The binder covers a surface of the DUF718 domain protein from Penicillium digitatum where β-strands meet helices. One strand offers backbone groups for hydrogen bonding, and beside it lies a patch of aromatic and methionine side chains, with charged residues on the helices nearby. The binder is a nanobody, and both chains are numbered sequentially, without an antibody numbering scheme.

Target sequence: MAQPQPRRFAQIVHLKPSAVAAYKECHAKVWPEILQKIKECNIVDYSIYFDNDRTLFATFKYVGTDIEADMESMRSSSKMREWWNMTDGMQVG

Starting nanobody: EVQLVESGGGLVQAGGSLRLSCAASGSIIHSNTVGWYRQAPGKQRVVVASIGPLGDAEYSNSVKGRFTISRDNAKNTVYLQMNSLKPEDTAVYYCWLLSRRFKFYWGQGTQVTVSS

Backbone model:
Amino acid sequence: MAQPQPRRFAQIVHLKPSAVAAYKECHAKVWPEILQKIKECNIVDYSIYFDNDRTLFATFKYVGTDIEADMESMRSSSKMREWWNMTDGMQVG
Amino acid sequence: EVQLVESGGGLVQAGGSLRLSCAASGSIIHSNTVGWYRQAPGKQRVVVASIGPLGDAEYSNSVKGRFTISRDNAKNTVYLQMNSLKPEDTAVYYCWLLSRRFKFYWGQGTQVTVSS
Repeated sequence: MAQPQPRRFAQIVHLKPSAVAAYKECHAKVWPEILQKIKECNIVDYSIYFDNDRTLFATFKYVGTDIEADMESMRSSSKMREWWNMTDGMQVG
Repeated sequence: EVQLVESGGGLVQAGGSLRLSCAASGSIIHSNTVGWYRQAPGKQRVVVASIGPLGDAEYSNSVKGRFTISRDNAKNTVYLQMNSLKPEDTAVYYCWLLSRRFKFYWGQGTQVTVSS
């Protein structure tokens, strides 16, 4: 194959009822380092839709050529892990 | 953690059909994009199809119209229905899932061999 096709990914996440207010605050103040790392890992069109209840719909497009390497780079970022440690307590499952 | 187990591969004559299954431990398939790629001998892995949590499917041009990806959330399983098989479809087929923490999970693969 001459070139990989862009691939769209999506995820559904459910918030704990008690975490809705905290999530809205975190989402409004996403750390610039998180946004930069997402871009560095060839992720574009990253958006999160919240249904005003407890459900998040995340979607993004991957436009790189080596998704395993880019995703490993994402996962190895200490700022990404720090962010996830904070937000994991808000989510169910 | 998450285990993905492929099944349904085998030997089939050109023009035939096979249905691959990818069973996952836990309920992670319900909330994430899951897909298939394949690797033919001596070649790089290539994307075949993917399906999102809302049922949106994407296909590579080489399999459009012949392959159908689907999910059964009750069985925590994703399927790849492969019709009109050609010798060039011969490969090991791998199921994959990308988690919310951006970790790829891969199965061990299932061999599909299409004889002419």

At the start, the nanobody's CDR1 and CDR2 loops lie along the target strand from R8 to I12, while CDR3 reaches toward the helices. Each round mutates the best design so far, called the template, and is compared with it. All structures and outcomes here are computed predictions, not laboratory measurements.

## Round 1: S31→E

The CDR1 mutation S31→E has a neutral predicted effect. Like serine, glutamate rests against target I12 and pairs with its backbone. It adds a hydrogen bond to target H14, but binder R100 loses its salt bridge to target D88, so gain and loss may cancel. The template is unchanged.

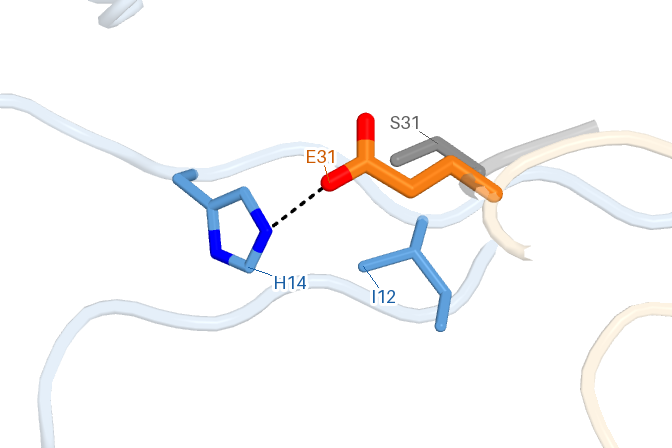
S31→E near target I12 and H14, with the old side chain gray, the new one orange and target residues blue. Throughout, dashed lines are the polar contacts of just the one model drawn; the text goes by what most predictions agree on, which may be fewer bonds.

## Round 2: S31→R, T33→V, R101→Y, F104→L

Combining S31→R and T33→V in CDR1 with R101→Y and F104→L in CDR3 has a negative predicted effect, and none is kept. R31 preserves the contacts with target I12, and L104 touches target I67 and E68. Valine lacks threonine's hydroxyl and loses one hydrogen bond to the target A10 backbone, while Y101 replaces a salt bridge to target D88 with a hydrogen bond. Either loss could contribute, though neither is isolated.

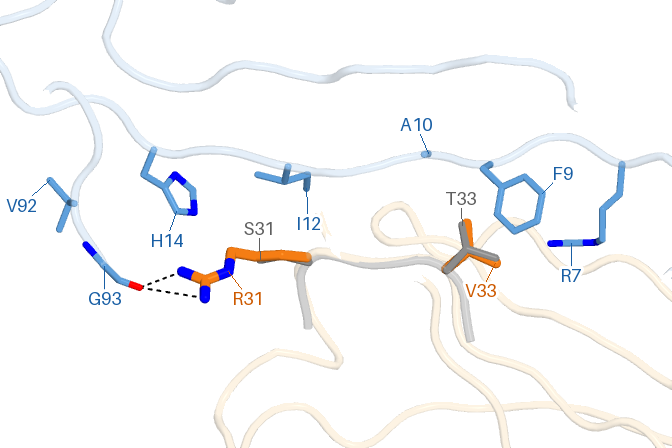
S31→R and T33→V beside target F9, A10, I12 and H14.

## Round 3: F102→M

For F102→M in CDR3, the predicted effect is positive. Phenylalanine sits among target I43, F60, M71, M74 and W84, and methionine reaches all of these except I43. With no new partner gained, the likely explanation is that a flexible chain fits this hydrophobic pocket more comfortably than a rigid ring. M102 joins the template.

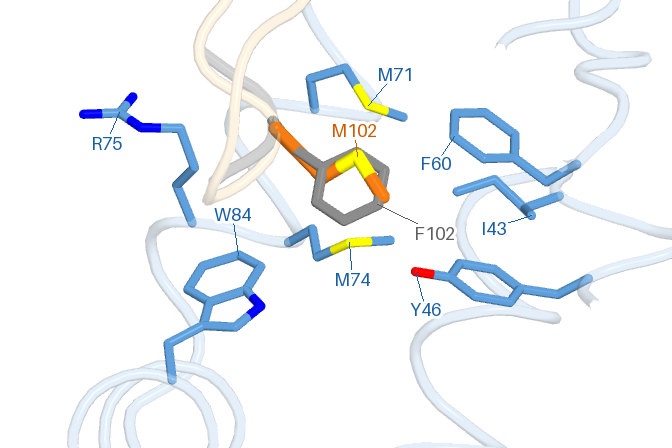
F102→M among target I43, F60, M71, M74 and W84.

## Round 4: S31→L, L54→F, L98→G, F104→R

S31→L, L54→F, L98→G and F104→R alter all three loops, with a strongly negative predicted effect. The nanobody can no longer be placed reliably, so its new contacts are unknown. In the template, L98 lies against target F9, F60 and M71, and F104 against target I67 and E68. Removing that hydrophobic cover is one plausible cause. The set is discarded.

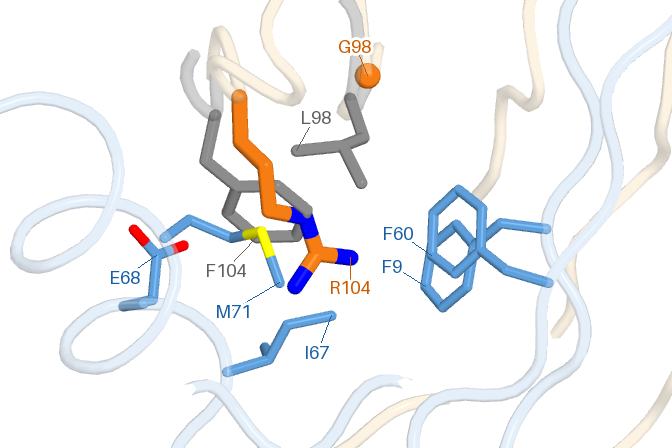
F104→R and L98→G with target F9, F60, I67, E68 and M71.

## Round 5: M102→Y

Placing a ring back in CDR3 with M102→Y has a negative predicted effect. Tyrosine meets the same four pocket residues as methionine and adds a backbone hydrogen bond to target R75, while binder R101 loses its bond to target N85. Both aromatic residues fare worse than methionine, which suggests a preference for a slimmer side chain. M102 stays.

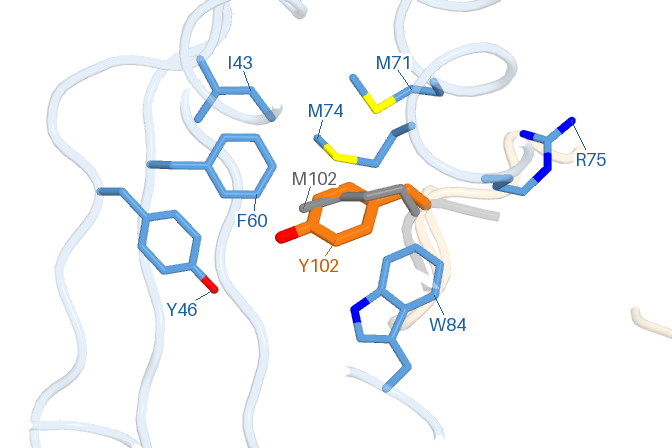
M102→Y among target F60, M71, M74, R75 and W84.

## Round 6: L98→F

The prediction is essentially unchanged by L98→F in CDR3. The ring keeps leucine's contacts with target F9 and F60 but loses M71, while binder R100 gains contacts with target Q91 and V92. One hydrophobic residue seems to serve about as well as the other, and the template retains leucine.

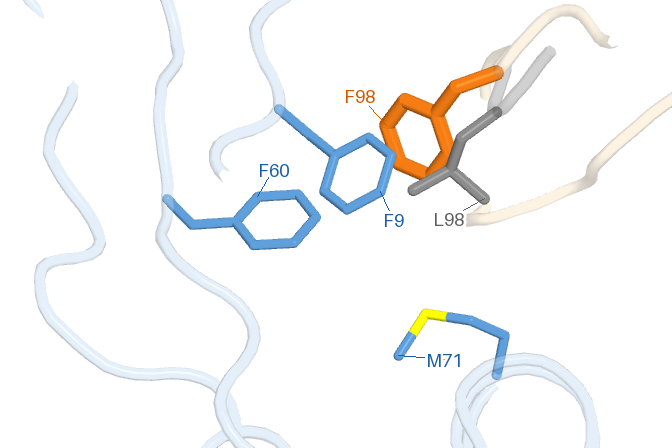
L98→F beside target F9, F60 and M71.

## Round 7: G52→V

In CDR2, G52→V has a positive predicted effect. Glycine has no side chain and makes no lasting contact, whereas valine lies against target R8, F9 and A10. It probably fills vacant space along the strand, enough to outweigh a lost hydrogen bond between binder W106 and target E68. V52 is carried forward.

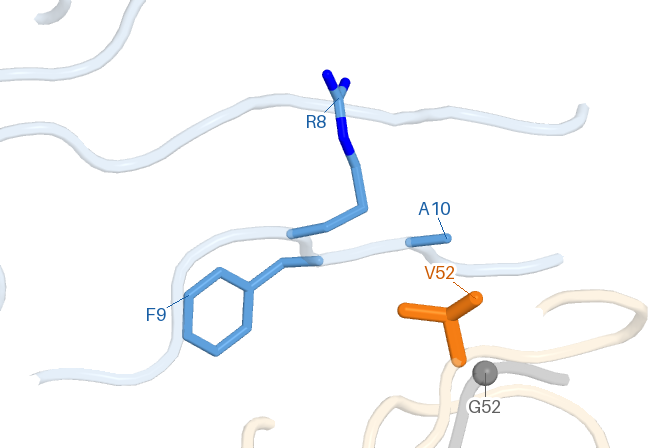
G52→V along target R8, F9 and A10.

## Round 8: L54→I

L54→I, also in CDR2, is neutral in the prediction. Leucine touches target I12 and F57, and its isomer reaches only F57. The contact with I12 therefore appears dispensable at this position. The template keeps L54.

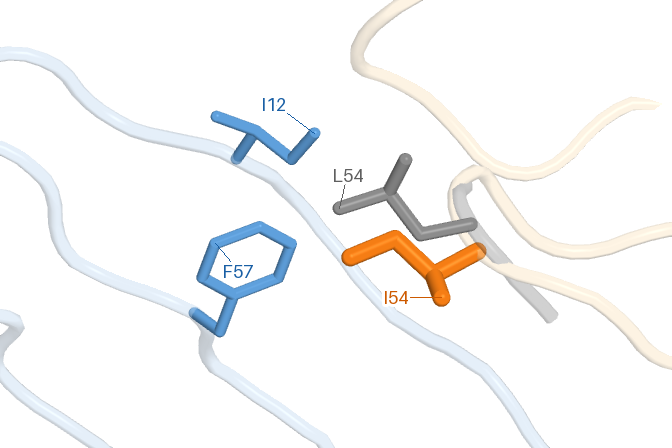
L54→I next to target I12 and F57.

## Round 9: R100→K

The predicted effect of R100→K in CDR3 is negligible. In this template, arginine hydrogen-bonds to target Q91 and the backbone of target G93. Lysine preserves the charge and the first bond, so the second seems to add little. R100 remains.

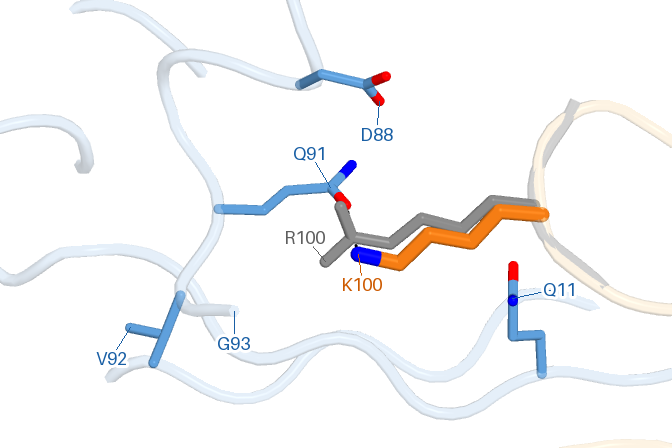
R100→K near target D88, Q91 and G93.

## Round 10: S31→L, V52→R, R101→E, F104→R

Together, S31→L, V52→R, R101→E and F104→R give a negative predicted effect. L31 keeps the contacts with target I12, R52 hydrogen-bonds to the target R8 backbone but leaves F9, and R104 trades hydrophobic packing for a salt bridge to target E68. E101 puts a negative charge beside target D88, where arginine formed a salt bridge. Repulsion may contribute, but the four effects cannot be separated, and none is adopted.

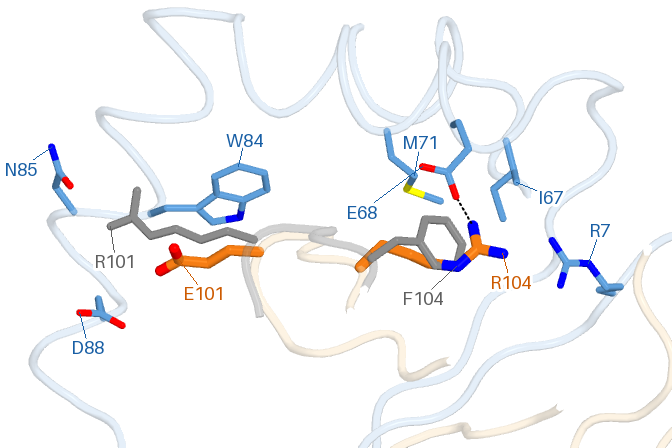
F104→R and R101→E with target I67, E68, W84 and D88.

## Round 11: S31→Q, L54→S, R100→G, K103→L

A strongly negative predicted effect follows from S31→Q, L54→S, R100→G and K103→L. Q31 and L103 retain their target partners, I12 and R75. However, S54 lets go of target I12 and F57, and G100 only grazes target Q11, with the bonds to Q91 and G93 gone. Shortening these two side chains is the likeliest cause, although neither mutation is tested alone. The template stands.

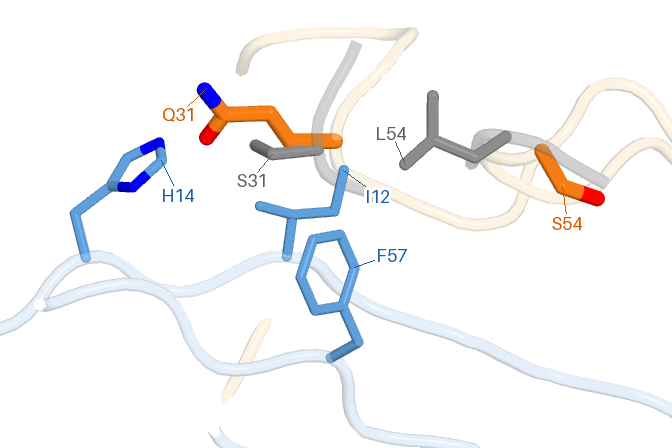
S31→Q and L54→S near target I12, H14 and F57.

## Round 12: P53→R

With P53→R in CDR2, the predicted effect is strongly negative. Proline fits against target A10 and I12, whereas arginine gives up both and brings its positive charge close to target R8. Binder N32, V52 and L54 each lose a contact too, suggesting that bulk and repulsion disturb the neighboring fit. P53 is retained.

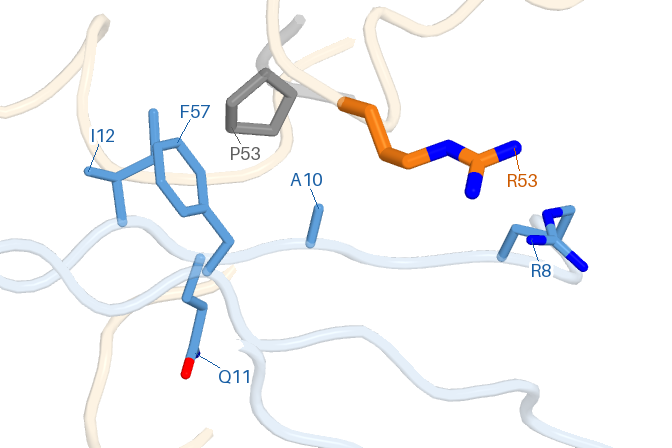
P53→R beside target R8, A10 and I12.

## Round 13: R100→E

Reversing a CDR3 charge through R100→E has a negative predicted effect. Glutamate still hydrogen-bonds to target Q91 and touches Q11 and V13, but its carboxylate approaches that of target D88. Binder R101 also loses its bond to target N85. The placement of the charge probably explains the setback, and arginine stays.

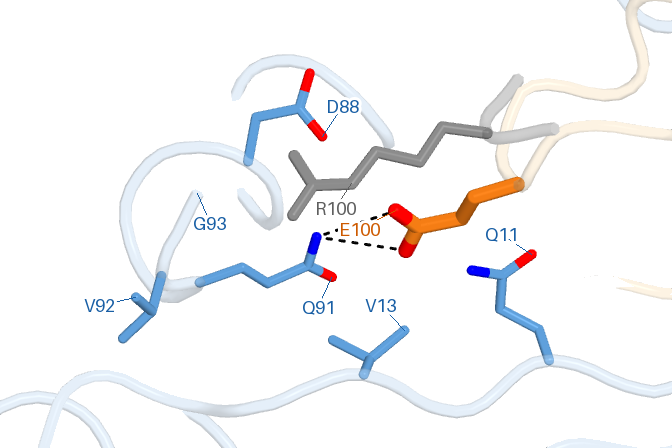
R100→E with target Q11, V13, D88 and Q91.

## Round 14: L54→Y

L54→Y leaves the prediction about where it was. Tyrosine keeps leucine's contact with target I12 and loses F57, the reverse of isoleucine in round 8. This CDR2 position appears tolerant of shape when one of those contacts survives. The template is unaltered.

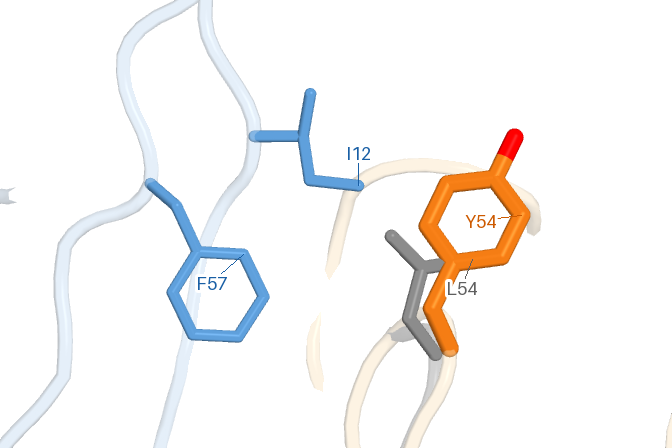
L54→Y next to target I12 and F57.

## Round 15: T33→D

For the CDR1 mutation T33→D, the predicted effect is large and negative. Aspartate still touches target F9 and hydrogen-bonds to A10, but threonine's backbone-to-backbone pairing with A10 disappears. Binder N32, V52 and W96 lose strand contacts as well. A charge in this partly nonpolar setting may push the chains out of alignment. T33 is kept.

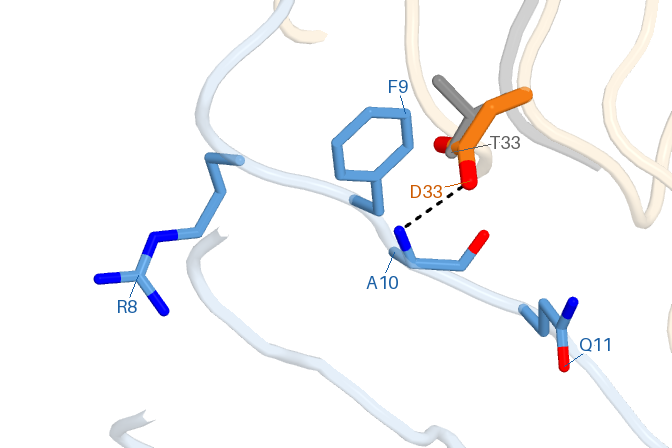
T33→D along target R8, F9, A10 and Q11.

## Round 16: V52→T

V52→T in CDR2 has no appreciable predicted effect. Threonine holds on to target F9 and A10, though not R8, and binder S99 replaces N32 in bonding to target Q11. Threonine's branched shape resembles valine's and presumably fills the same space. Valine remains in the template.

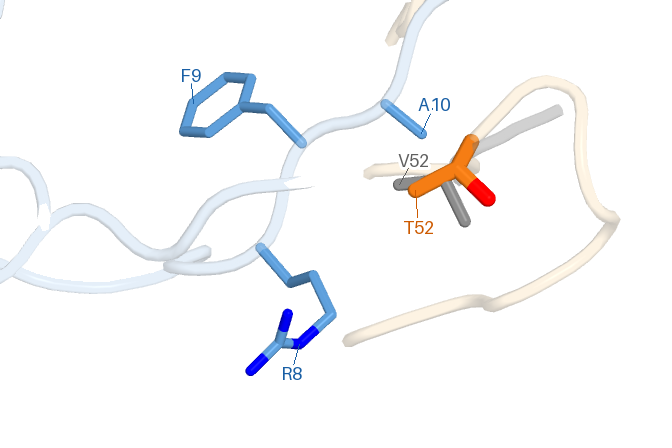
V52→T beside target R8, F9 and A10.

## Round 17: S31→E, L98→F, R101→H, F104→S

When S31→E in CDR1 accompanies L98→F, R101→H and F104→S in CDR3, the predicted effect is positive. E31 adds a hydrogen bond to target H14. F98 reaches target F9, F60 and M71, where the template's leucine touches only F9. H101 stays against target W84, loses the bond to N85, and meets D88 with a hydrogen bond in place of a salt bridge. S104 exchanges packing against target I67 and M71 for a hydrogen bond to E68.

S31→E and L98→F are each neutral alone in earlier templates, so the gain may come from the other two mutations or from the combination. All four enter the template.

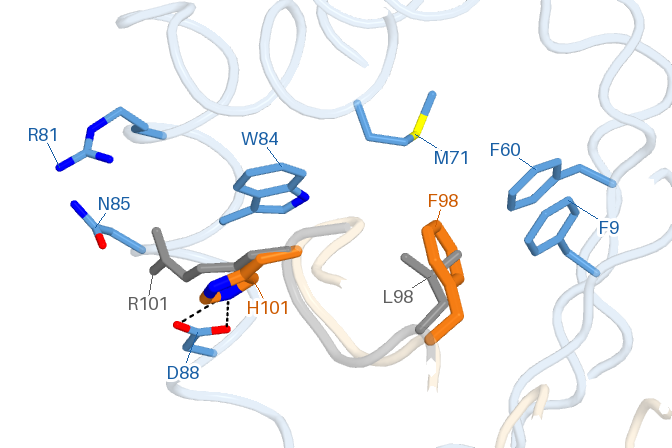
R101→H and L98→F with target F9, F60, M71, W84 and D88.

## Round 18: R100→D

The predicted effect of R100→D in CDR3 is neutral. Arginine's salt bridge to target D88 and bond to Q91 give way to a hydrogen bond with target Q11, which binder S99 now bonds as well. Unlike glutamate in round 13, the shorter aspartate does not crowd target D88. That may explain the difference, though the template has also changed. R100 is retained.

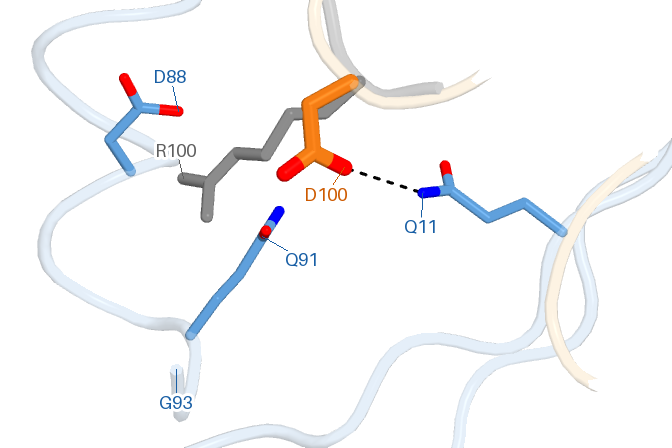
R100→D near target Q11, D88 and Q91.

## Round 19: S104→E

S104→E in CDR3 produces a negative predicted effect. Serine hydrogen-bonds to target E68, whereas glutamate sets a like charge beside it. A new contact with target M71 apparently cannot offset the repulsion and the lost bond, so S104 stays.

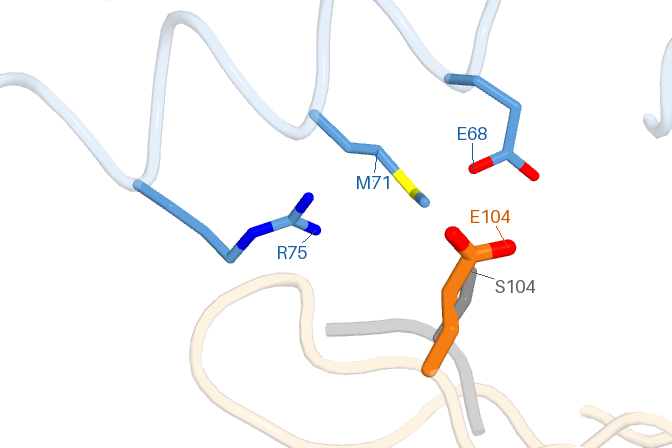
S104→E with target E68, M71 and R75.

## The resulting design

The best design is the template from round 17, carrying S31→E, G52→V, L98→F, R101→H, F102→M and F104→S. It is predicted to be far better than the starting nanobody, and its interface is modelled with confidence.

Final nanobody: EVQLVESGGGLVQAGGSLRLSCAASGSIIHENTVGWYRQAPGKQRVVVASIVPLGDAEYSNSVKGRFTISRDNAKNTVYLQMNSLKPEDTAVYYCWLFSRHMKSYWGQGTQVTVSS

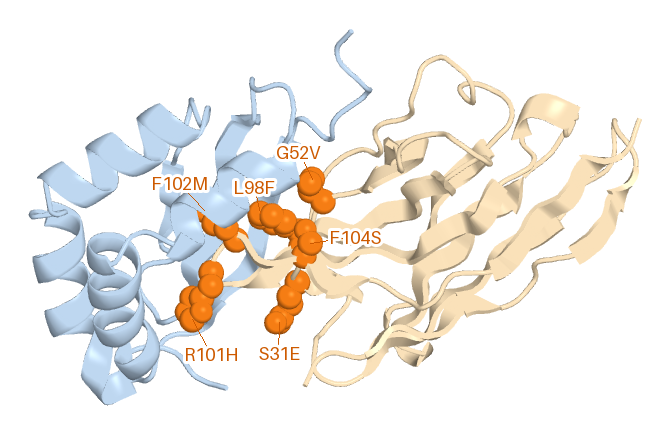
The final complex, with the target pale blue, the binder pale orange and side chains that differ from the start as orange spheres.

Along the target strand, the predictions favor backbone pairing from binder positions 31 and 33 to target I12 and A10, supported by compact, uncharged side chains: threonine at 33, valine or threonine at 52, and proline at 53. Position 31 accepts serine or glutamate, and 54 accepts leucine, isoleucine or tyrosine.

At the hydrophobic patch formed by target F9, F60, M71, M74 and W84, they favor leucine or phenylalanine at binder position 98 and methionine over an aromatic ring at 102. Around it, the best design meets target D88 with R100 and H101, and target E68 with S104, although position 100 also tolerates lysine or aspartate.

The predictions disfavor aspartate at binder position 33, arginine at 53 beside target R8, and glutamates that reach toward target D88 or E68. Designs that cut a contacting side chain back to glycine also fare poorly, though that evidence comes only from combined mutations.